# An antibody Fv against a Micrococcales siderophore-interacting protein

The starting design was a 223-residue antibody Fv set against a siderophore-interacting protein C-terminal domain-containing protein from Micrococcales.

Target sequence: MIDEPHFLLVGDSRDIPTIAGMLNRLPVGSAGQVYLEVASAIQIRPLPAPEGIAVHWLCRDRAPHPIPARGELAARAVAAWVSEWMPDEQGSHPHPYIMWIGCSTSAPVTQLYRDLADRLGDAHLHHPHY

Starting design: VH: QVQLQESGPGLVKPSETLSLTCTVSGFSISNYDWHWVRQAPGKGLEWLGVIFSPGLSNYNTPFTSRLTISVDTSKNQFSLKLSSVTAADTAVYYCARSDFRALLHWGQGTLVTVSS VL: EIVLTQSPDFQSVTPKEKVTITCRASQSVESNLHWYQQKPDQSPKLLIKHATELESGIPSRFSGSGSGTDFTLTINSLEAEDAATYYCQQSDIAPLTFGQGTKLEIK

Predicted starting complex, target first:
């Protein structure tokens, strides 16, 4: 199998234009996931992406109570994704995964980013500009 | 000490491709956000785009069809190609690195003139 | 796309006076607004990040205030070396945009 990157792109409603631009420039065979946290389903927009990229919308108003703080759903999605795709914390393998984590004004996401950077090193993460 | 330095031809003919390289020292280029910004003579600053890693970039809307930003991690460089240039593309071109969304580190800038 | 409008475009000022430059965003950028100084033939230099945070090495006579749509850069006792063009820039939503600039000259 070719060792092509598997992408994780995570953001909130403010990151939609940036993520849309990234998706438009990814190679046709790109694979990965997008998680976009929004307050309400009314914010969901069509988001063209390569066929191998799954787009997931995380709506705070549809979450179980108590309603999550801004960024909490995104942080949970990143943590779950890392657990599913990167269970080995030794980090000695080639880096087939590239993560871009937006939500730059969210404390939960910023803390998760720092924890991930400390654990994984810089080679796996392309960070938001917090 | 972080330094960014632009290099490339200072004169480009209309309809041709403007090509610039930014050489980065003090940081690994693979881990940060790298921007191109330009300034026409006597005018303000215009953001062109950013590259996060190979394949991850975002361009300002007027440039989406003409602009390519690329990174060469082995040389610790990133580059700009702007196709089909006109006199309106004459400007000083800056490379920059952002830090928490602010453009903290700037190159010296290089003037590119588009002229016959 | 977020438009940033600075006021004034140009100001001729006397040393030691207080100078205020404003930047108005066409929609809220929260605190994701930054200020730069650019002297002739030089690259821009970051002064204030995130509306109010003074960048390391910048003199304390510079300060920033505001949030949302209305922002102010203040120079609280102008010095001759502060003659420059000043730009605001937002980073809340791509594309990143700059104000048109404010040129300060010394009388």
């Amino acid at each position: 199998m070719i060792d092509e990157p598997h992408f994780l792109l995570v953001g909130d409603s403010r990151d939609i234009p940036t993520i849309a631009g990234m998706l438009n420039r990814l190679p046709v065979g790109s694979a990965g996931q997008v998680y976009l946290e929004v307050a309400s389903a009314i914010q969901i927009r069509p988001l063209p992406a390569p066929e191998g990229i799954a787009v997931h919308w995380l709506c705070r108003d549809r979450a179980p109570h108590p309603i999550p703080a801004r960024g909490e759903l995104a942080a949970r999605a990143v943590a779950a994704w890392v657990s599913e795709w990167m269970p080995d914390e030794q980090g000695s393998h080639p880096h087939p995964y590239i993560m871009w984590i937006g939500c730059s004004t969210s404390a939960p996401v910023t803390q998760l980013y720092r924890d991930l950077a400390d654990r994984l090193g810089d080679a796996h993460l392309h960070h938001p500009h917090y | 000490q972080v330094q960014l330095q632009e290099s490339g031809p200072g004169l480009v003919k209309p309809s041709e491709t403007l090509s610039l390289t930014c050489t980065v020292s003090g940081f690994s280029i693979s881990n940060y956000d790298w921007h191109w910004v330009r300034q026409a003579p006597g005018k303000g600053l215009e953001w062109l785009g950013v590259i996060f890693s190979p394949g991850l970039s975002n361009y300002n809307t007027p440039f989406t069809s003409r602009l390519t930003i690329s990174v060469d991690t082995s040389k610790n460089q990133f580059s700009l190609k702007l196709s089909s240039v006109t006199a309106a593309d004459t400007a000083v071109y800056y490379c920059a690195r952002s830090d928490f969304r602010a453009l903290l580190h700037w190159g010296q800038g290089t003037l590119v003139t588009v002229s016959s | 796309e977020i438009v940033l409008t600075q006021s004034p475009d140009f100001q001729s000022v006397t040393p030691k006076e207080k100078v205020t430059i404003t930047c108005r965003a066409s929609q809220s950028v929260e605190s994701n607004l930054h200020w730069y100084q650019q002297k002739p033939d030089q690259s821009p230099k970051l002064l204030i990040k995130h509306a109010t945070e003074l960048e390391s090495g910048i003199p304390s006579r510079f300060s920033g205030s505001g949030s949302g749509t209305d922002f102010t850069l203040t120079i609280n006792s102008l010095e001759a070396e502060d003659a420059a063009t000043y730009y605001c820039q937002q980073s809340d939503i791509a594309p990143l945009t700059f104000g048109q600039g404010t040129k300060l000259e010394i009388k």

Numbering is sequential along each chain. Binder residues carry a VH or VL label, and all others belong to the target. All structures were modeled, so every effect on binding is a prediction, not a measurement.

In CDR-H2, VH Phe52 and VH Leu56 covered a largely hydrophobic patch formed by Phe7, Leu9, Thr18, Met22 and Trp100. In CDR-H3, VH Phe100 lay against His129 and Tyr130, while VH Arg101 formed a salt bridge with Asp15. VL Glu30 and VL Asp92 both paired with Arg14.

## VH G55S and N58D

On this prediction, VH G55S with N58D would strengthen binding. VH Asn58 had only grazed the target, whereas the aspartate sat against helical Thr18 and hydrogen-bonded to it. VH Ser55, like the glycine, made little contact. A carboxylate is a good acceptor for a threonine hydroxyl, which may explain the gain, though neither mutation was tested alone. Both entered the working design.

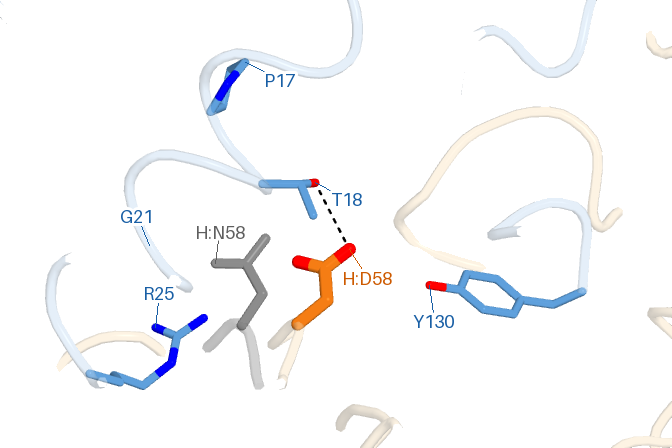
VH N58D beside Pro17, Thr18 and Gly21, with the old side chain gray, the new one orange and target residues blue. Dashes in these pictures mark polar contacts in a single prediction; some don't hold up in repeat predictions, and the text doesn't count them.

## VH S57V and VL S91W

With VH S57V and VL S91W in the sequence, predicted affinity was essentially unchanged. VH Val57 replaced the serine's hydrogen bonds to Arg25 with packing, and VH Thr64 gained a backbone hydrogen bond to that arginine, perhaps compensating. Neither side chain at VL 91 engaged the target consistently. The pair was not kept.

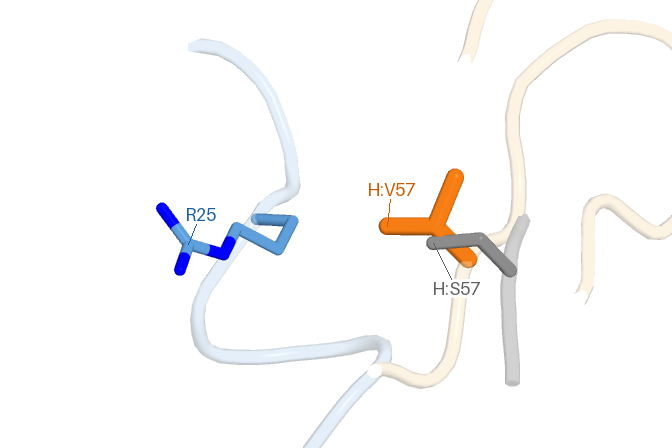
VH S57V next to target Arg25.

## VH F52Y

The VH F52Y mutant was expected to bind about as well as the working design. The ring stayed on Met22 and Trp100 and also reached His126 and Pro128, without evident benefit. The site apparently accepted either aromatic residue, and phenylalanine stayed.

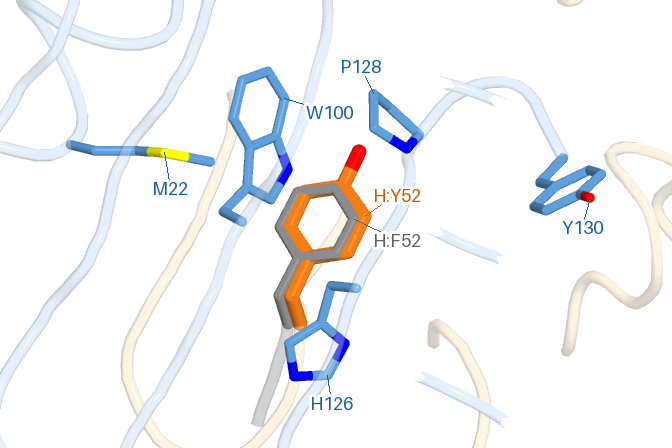
VH F52Y among target Met22, Trp100, His126 and Pro128.

## VH S55I and D58L

As modeled, VH S55I with D58L would make little difference to binding. VH Ile55 rested on Phe7 and Pro27, where serine had offered little. VH Leu58 lay against Thr18 and Gly21 but gave up the hydrogen bond to Thr18. A hydrophobic gain may have offset a polar loss. Neither mutation was retained.

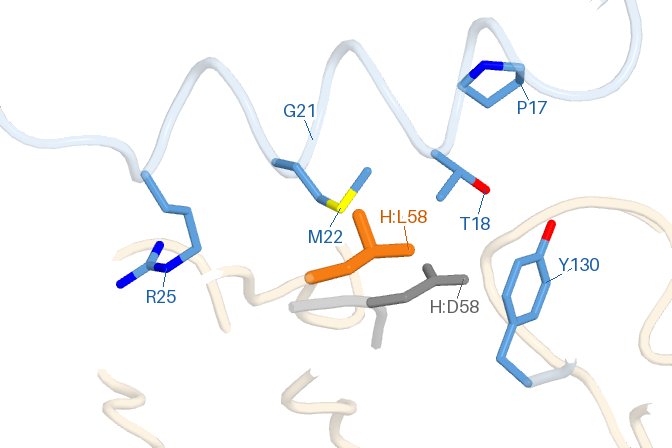
VH D58L near target Thr18 and Gly21.

## VH S55V

Once VH S55V was in the sequence, computed affinity was higher. Serine had only skimmed Phe7 and Leu26, whereas valine settled against Phe7, and neighboring VH Pro54 gained contact with His124. A compact nonpolar side chain probably suited the phenyl ring better than a hydroxyl did. Valine joined the working design.

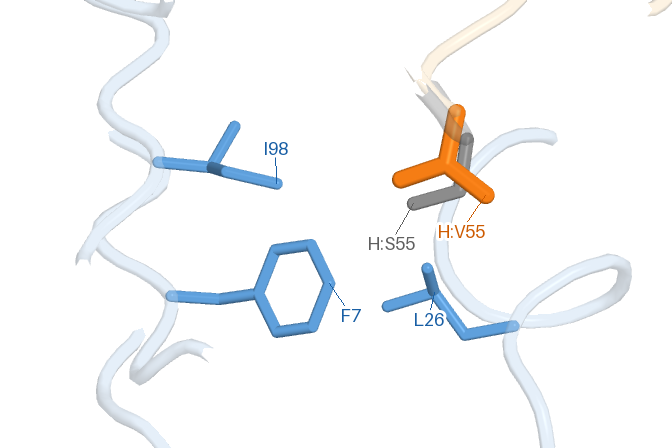
VH S55V beside target Phe7, Leu26 and Ile98.

## VH R101G

The VH R101G mutant was predicted to hold the target about as tightly as the working design. Arginine had hydrogen-bonded to the Pro128 backbone and lain along Pro128, His129 and Tyr130, while glycine scarcely reached this tail. The contacts did not explain why that loss cost so little. The working design stood.

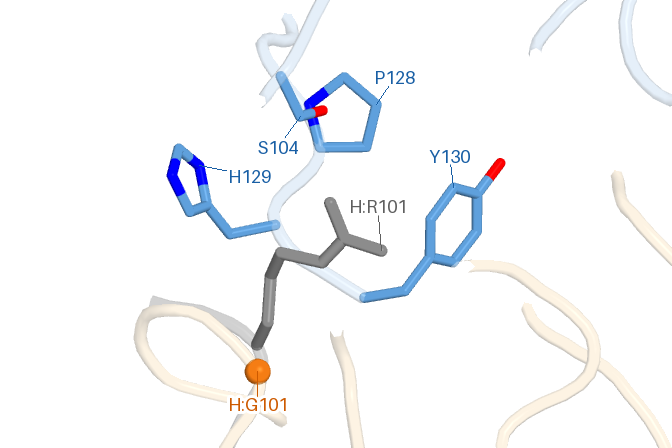
VH R101G near target Pro128, His129 and Tyr130.

## VH S30T and F52N

On this prediction, VH S30T with F52N would make binding far weaker. The mutant could not be placed reliably on the target. VH Ser30 had been peripheral, but VH Phe52 had nestled against Met22, Trp100 and His126. Trading that ring for a small polar amide was the likelier cause, although the mutations were not separated. Both were dropped.

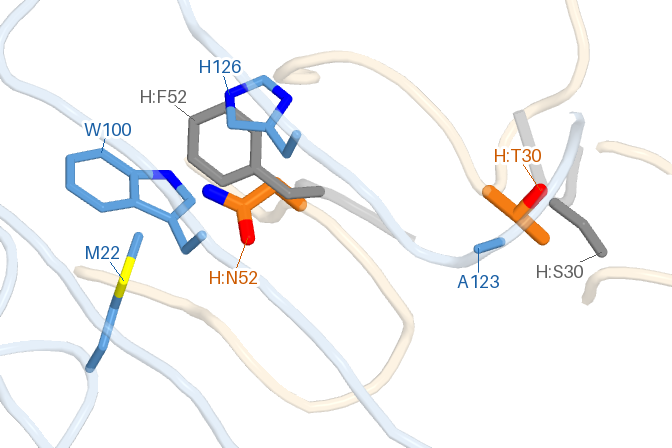
VH F52N and S30T with target Met22, Trp100, Ala123 and His126.

## VH D33Y and D58L

With VH D33Y and D58L in place, predicted affinity was far lower, and no dependable binding geometry emerged. VH Asp33 had only brushed His126, and a bulky tyrosine there may have crowded the interface. VH Leu58 could not supply the side-chain hydrogen bond to Thr18. It had been tolerated alongside VH Ile55, but could still have contributed here. Neither mutation was kept.

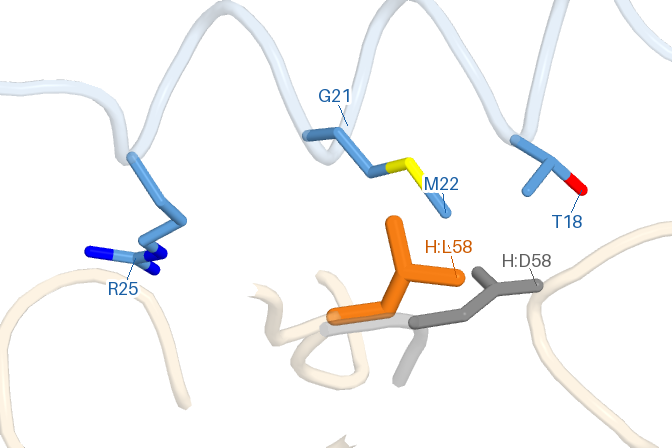
VH D58L with target Thr18, Gly21, Met22 and Arg25.

## VH S57T and D58F

The VH S57T and D58F mutant was expected to bind much less tightly than the working design. VH Thr57 lost the serine's hydrogen bonds to Arg25, and VH Phe58 covered Pro17, Thr18 and Gly21 without hydrogen-bonding. VH Leu56 also came away from Trp100, suggesting that the added bulk had shifted the loop. A new backbone hydrogen bond from VH Thr64 to Arg25 did not rescue the pair, which was set aside.

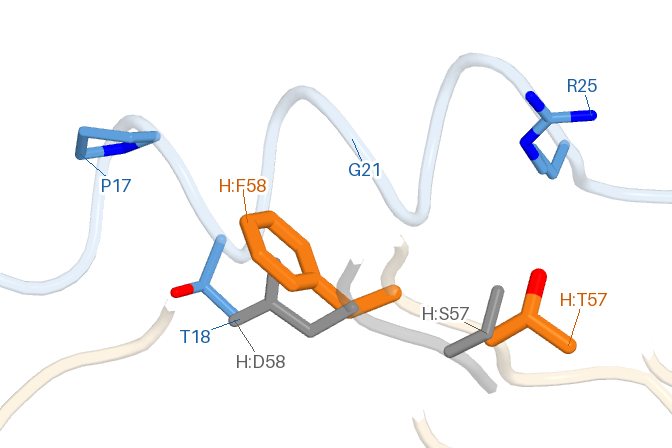
VH D58F and S57T beside target Pro17, Thr18, Gly21 and Arg25.

## VH D58Y

As computed, VH D58Y alone would weaken binding greatly. Tyrosine leaned on Thr18 and Gly21, but the hydrogen bond to Thr18 vanished, as did the backbone bond from VH Ser57 to Arg25. Since leucine had once been tolerated here, aromatic bulk probably added to the cost of losing the carboxylate. Aspartate stayed.

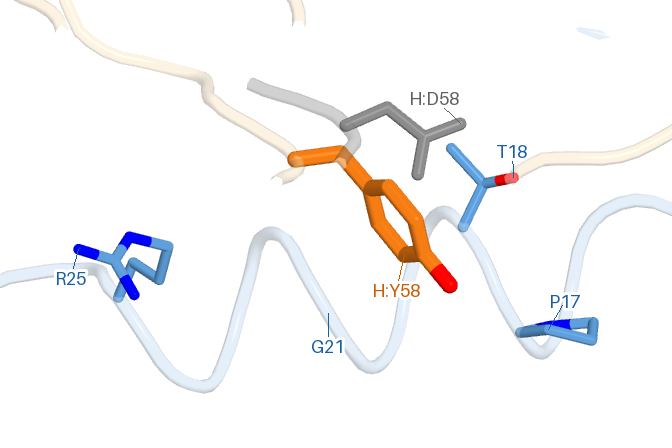
VH D58Y near target Thr18, Gly21 and Arg25.

## VH S53N and L56F

Once VH S53N and L56F were introduced, predicted affinity fell sharply, and the mutant's placement was uncertain. VH Leu56 had fitted among Phe7, Leu9, Met22, Ile98 and Trp100, a pocket possibly too tight for a rigid ring. Replacing VH Ser53 could also have disturbed its backbone hydrogen bond with His126. The working design was unchanged.

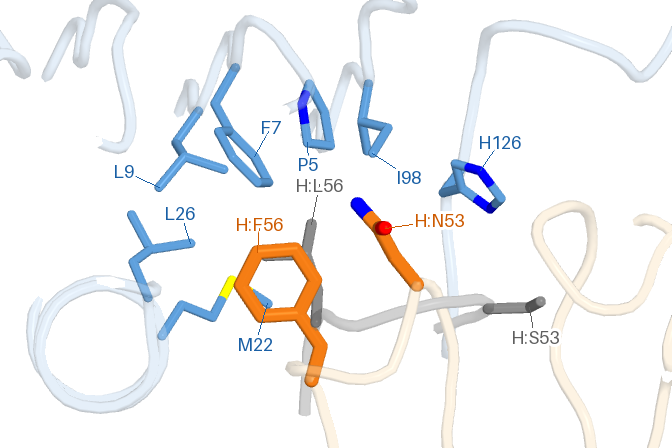
VH L56F and S53N with target Phe7, Leu9, Met22, Ile98 and His126.

## VH L56S and S57Y

The VH L56S and S57Y mutant was predicted to bind far more weakly than the working design. Modeling gave no trustworthy complex. Serine at VH 56 presumably left the hydrophobic pocket underfilled, while tyrosine at VH 57 may have disrupted the hydrogen bonds to Arg25. Their shares could not be told apart, and both were discarded.

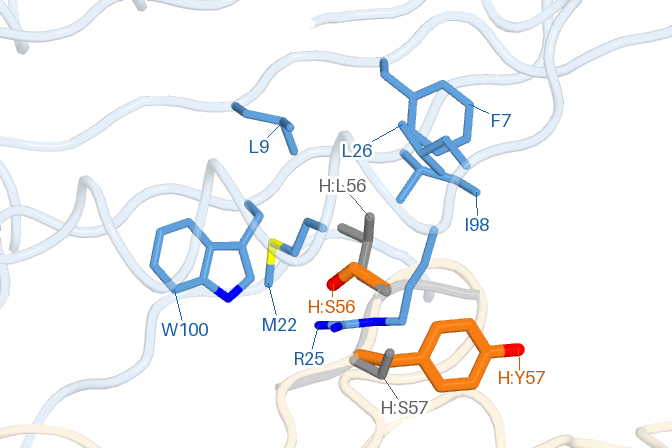
VH L56S and S57Y laid onto the earlier design's pose, with target Phe7, Leu9, Met22, Arg25 and Trp100.

## VL H50F

On this prediction, VL H50F would leave binding much the same. Histidine had made only glancing contact with Tyr130, and phenylalanine found no lasting partner, so the position seemed peripheral. Histidine was retained.

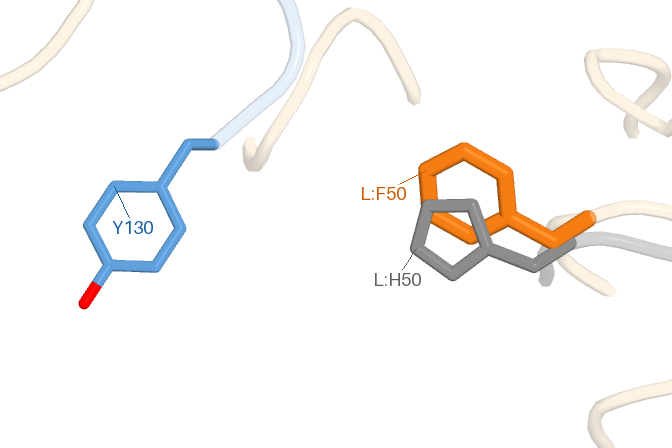
VL H50F near target Tyr130.

## VH S98Q and R101Q

With VH S98Q and R101Q in the sequence, computed affinity was higher. VH Ser98 had made no consistent contact, but the longer glutamine hydrogen-bonded to the Pro128 backbone, previously the partner of VH Arg101. VH Gln101 rested on His129, bonded to its backbone, and made a main-chain hydrogen bond with Tyr130. Amides both donate and accept hydrogen bonds, which plausibly suited this exposed backbone. The gain belonged to the pair, and both were kept.

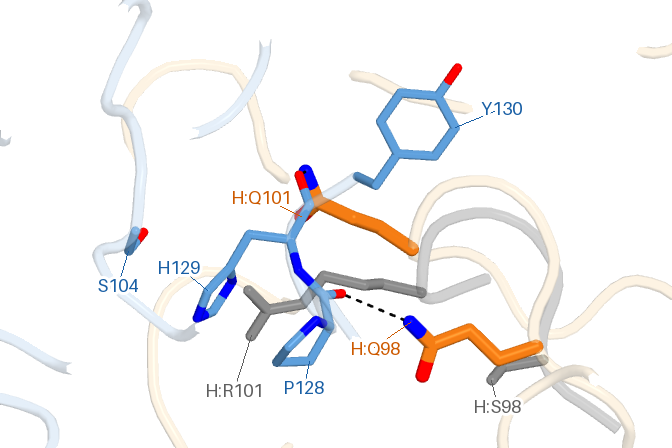
VH R101Q and S98Q beside target Pro128, His129 and Tyr130.

## VH G55V, N58D, S98Q and R101Q together

The best design overall carried these four changes from the start. It had a confidently modeled interface and was predicted to bind far more strongly than the starting Fv.

Final sequence: VH: QVQLQESGPGLVKPSETLSLTCTVSGFSISNYDWHWVRQAPGKGLEWLGVIFSPVLSDYNTPFTSRLTISVDTSKNQFSLKLSSVTAADTAVYYCARQDFQALLHWGQGTLVTVSS VL: EIVLTQSPDFQSVTPKEKVTITCRASQSVESNLHWYQQKPDQSPKLLIKHATELESGIPSRFSGSGSGTDFTLTINSLEAEDAATYYCQQSDIAPLTFGQGTKLEIK

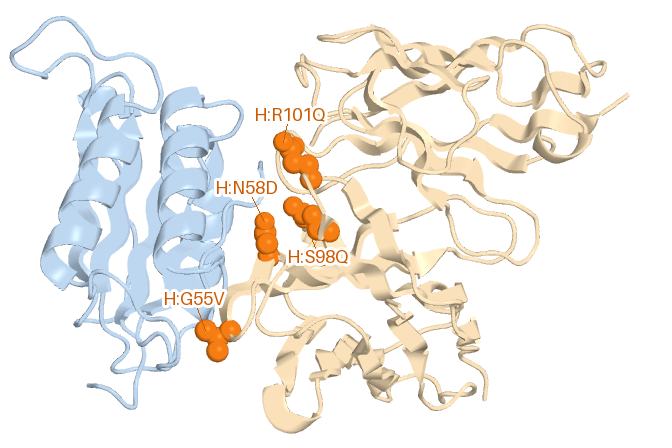
The whole final complex, with the target pale blue, the binder pale orange and side chains that differ from the start as orange spheres.

## What the predictions favored

The predictions favored a hydrophobic center in CDR-H2: an aromatic ring at VH 52 against Met22 and Trp100, valine at VH 55 against Phe7, and leucine at VH 56 in the adjoining pocket. Beside it, VH Asp58 hydrogen-bonded to Thr18 and VH Ser57 to Arg25, although valine was tolerated at VH 57 in one pairing.

Along the target's tail, they favored glutamines together at VH 98 and 101 for backbone hydrogen bonds, with no apparent need for a positive charge. VH Phe100 against Tyr130 and VL Asp92 against Arg14 also featured in the interface, but were never varied.

The clearest thing to avoid was an aromatic residue at VH 58. Paired mutations also cautioned against removing the ring at VH 52, adding one at VH 33, or making VH 56 either aromatic or small and polar.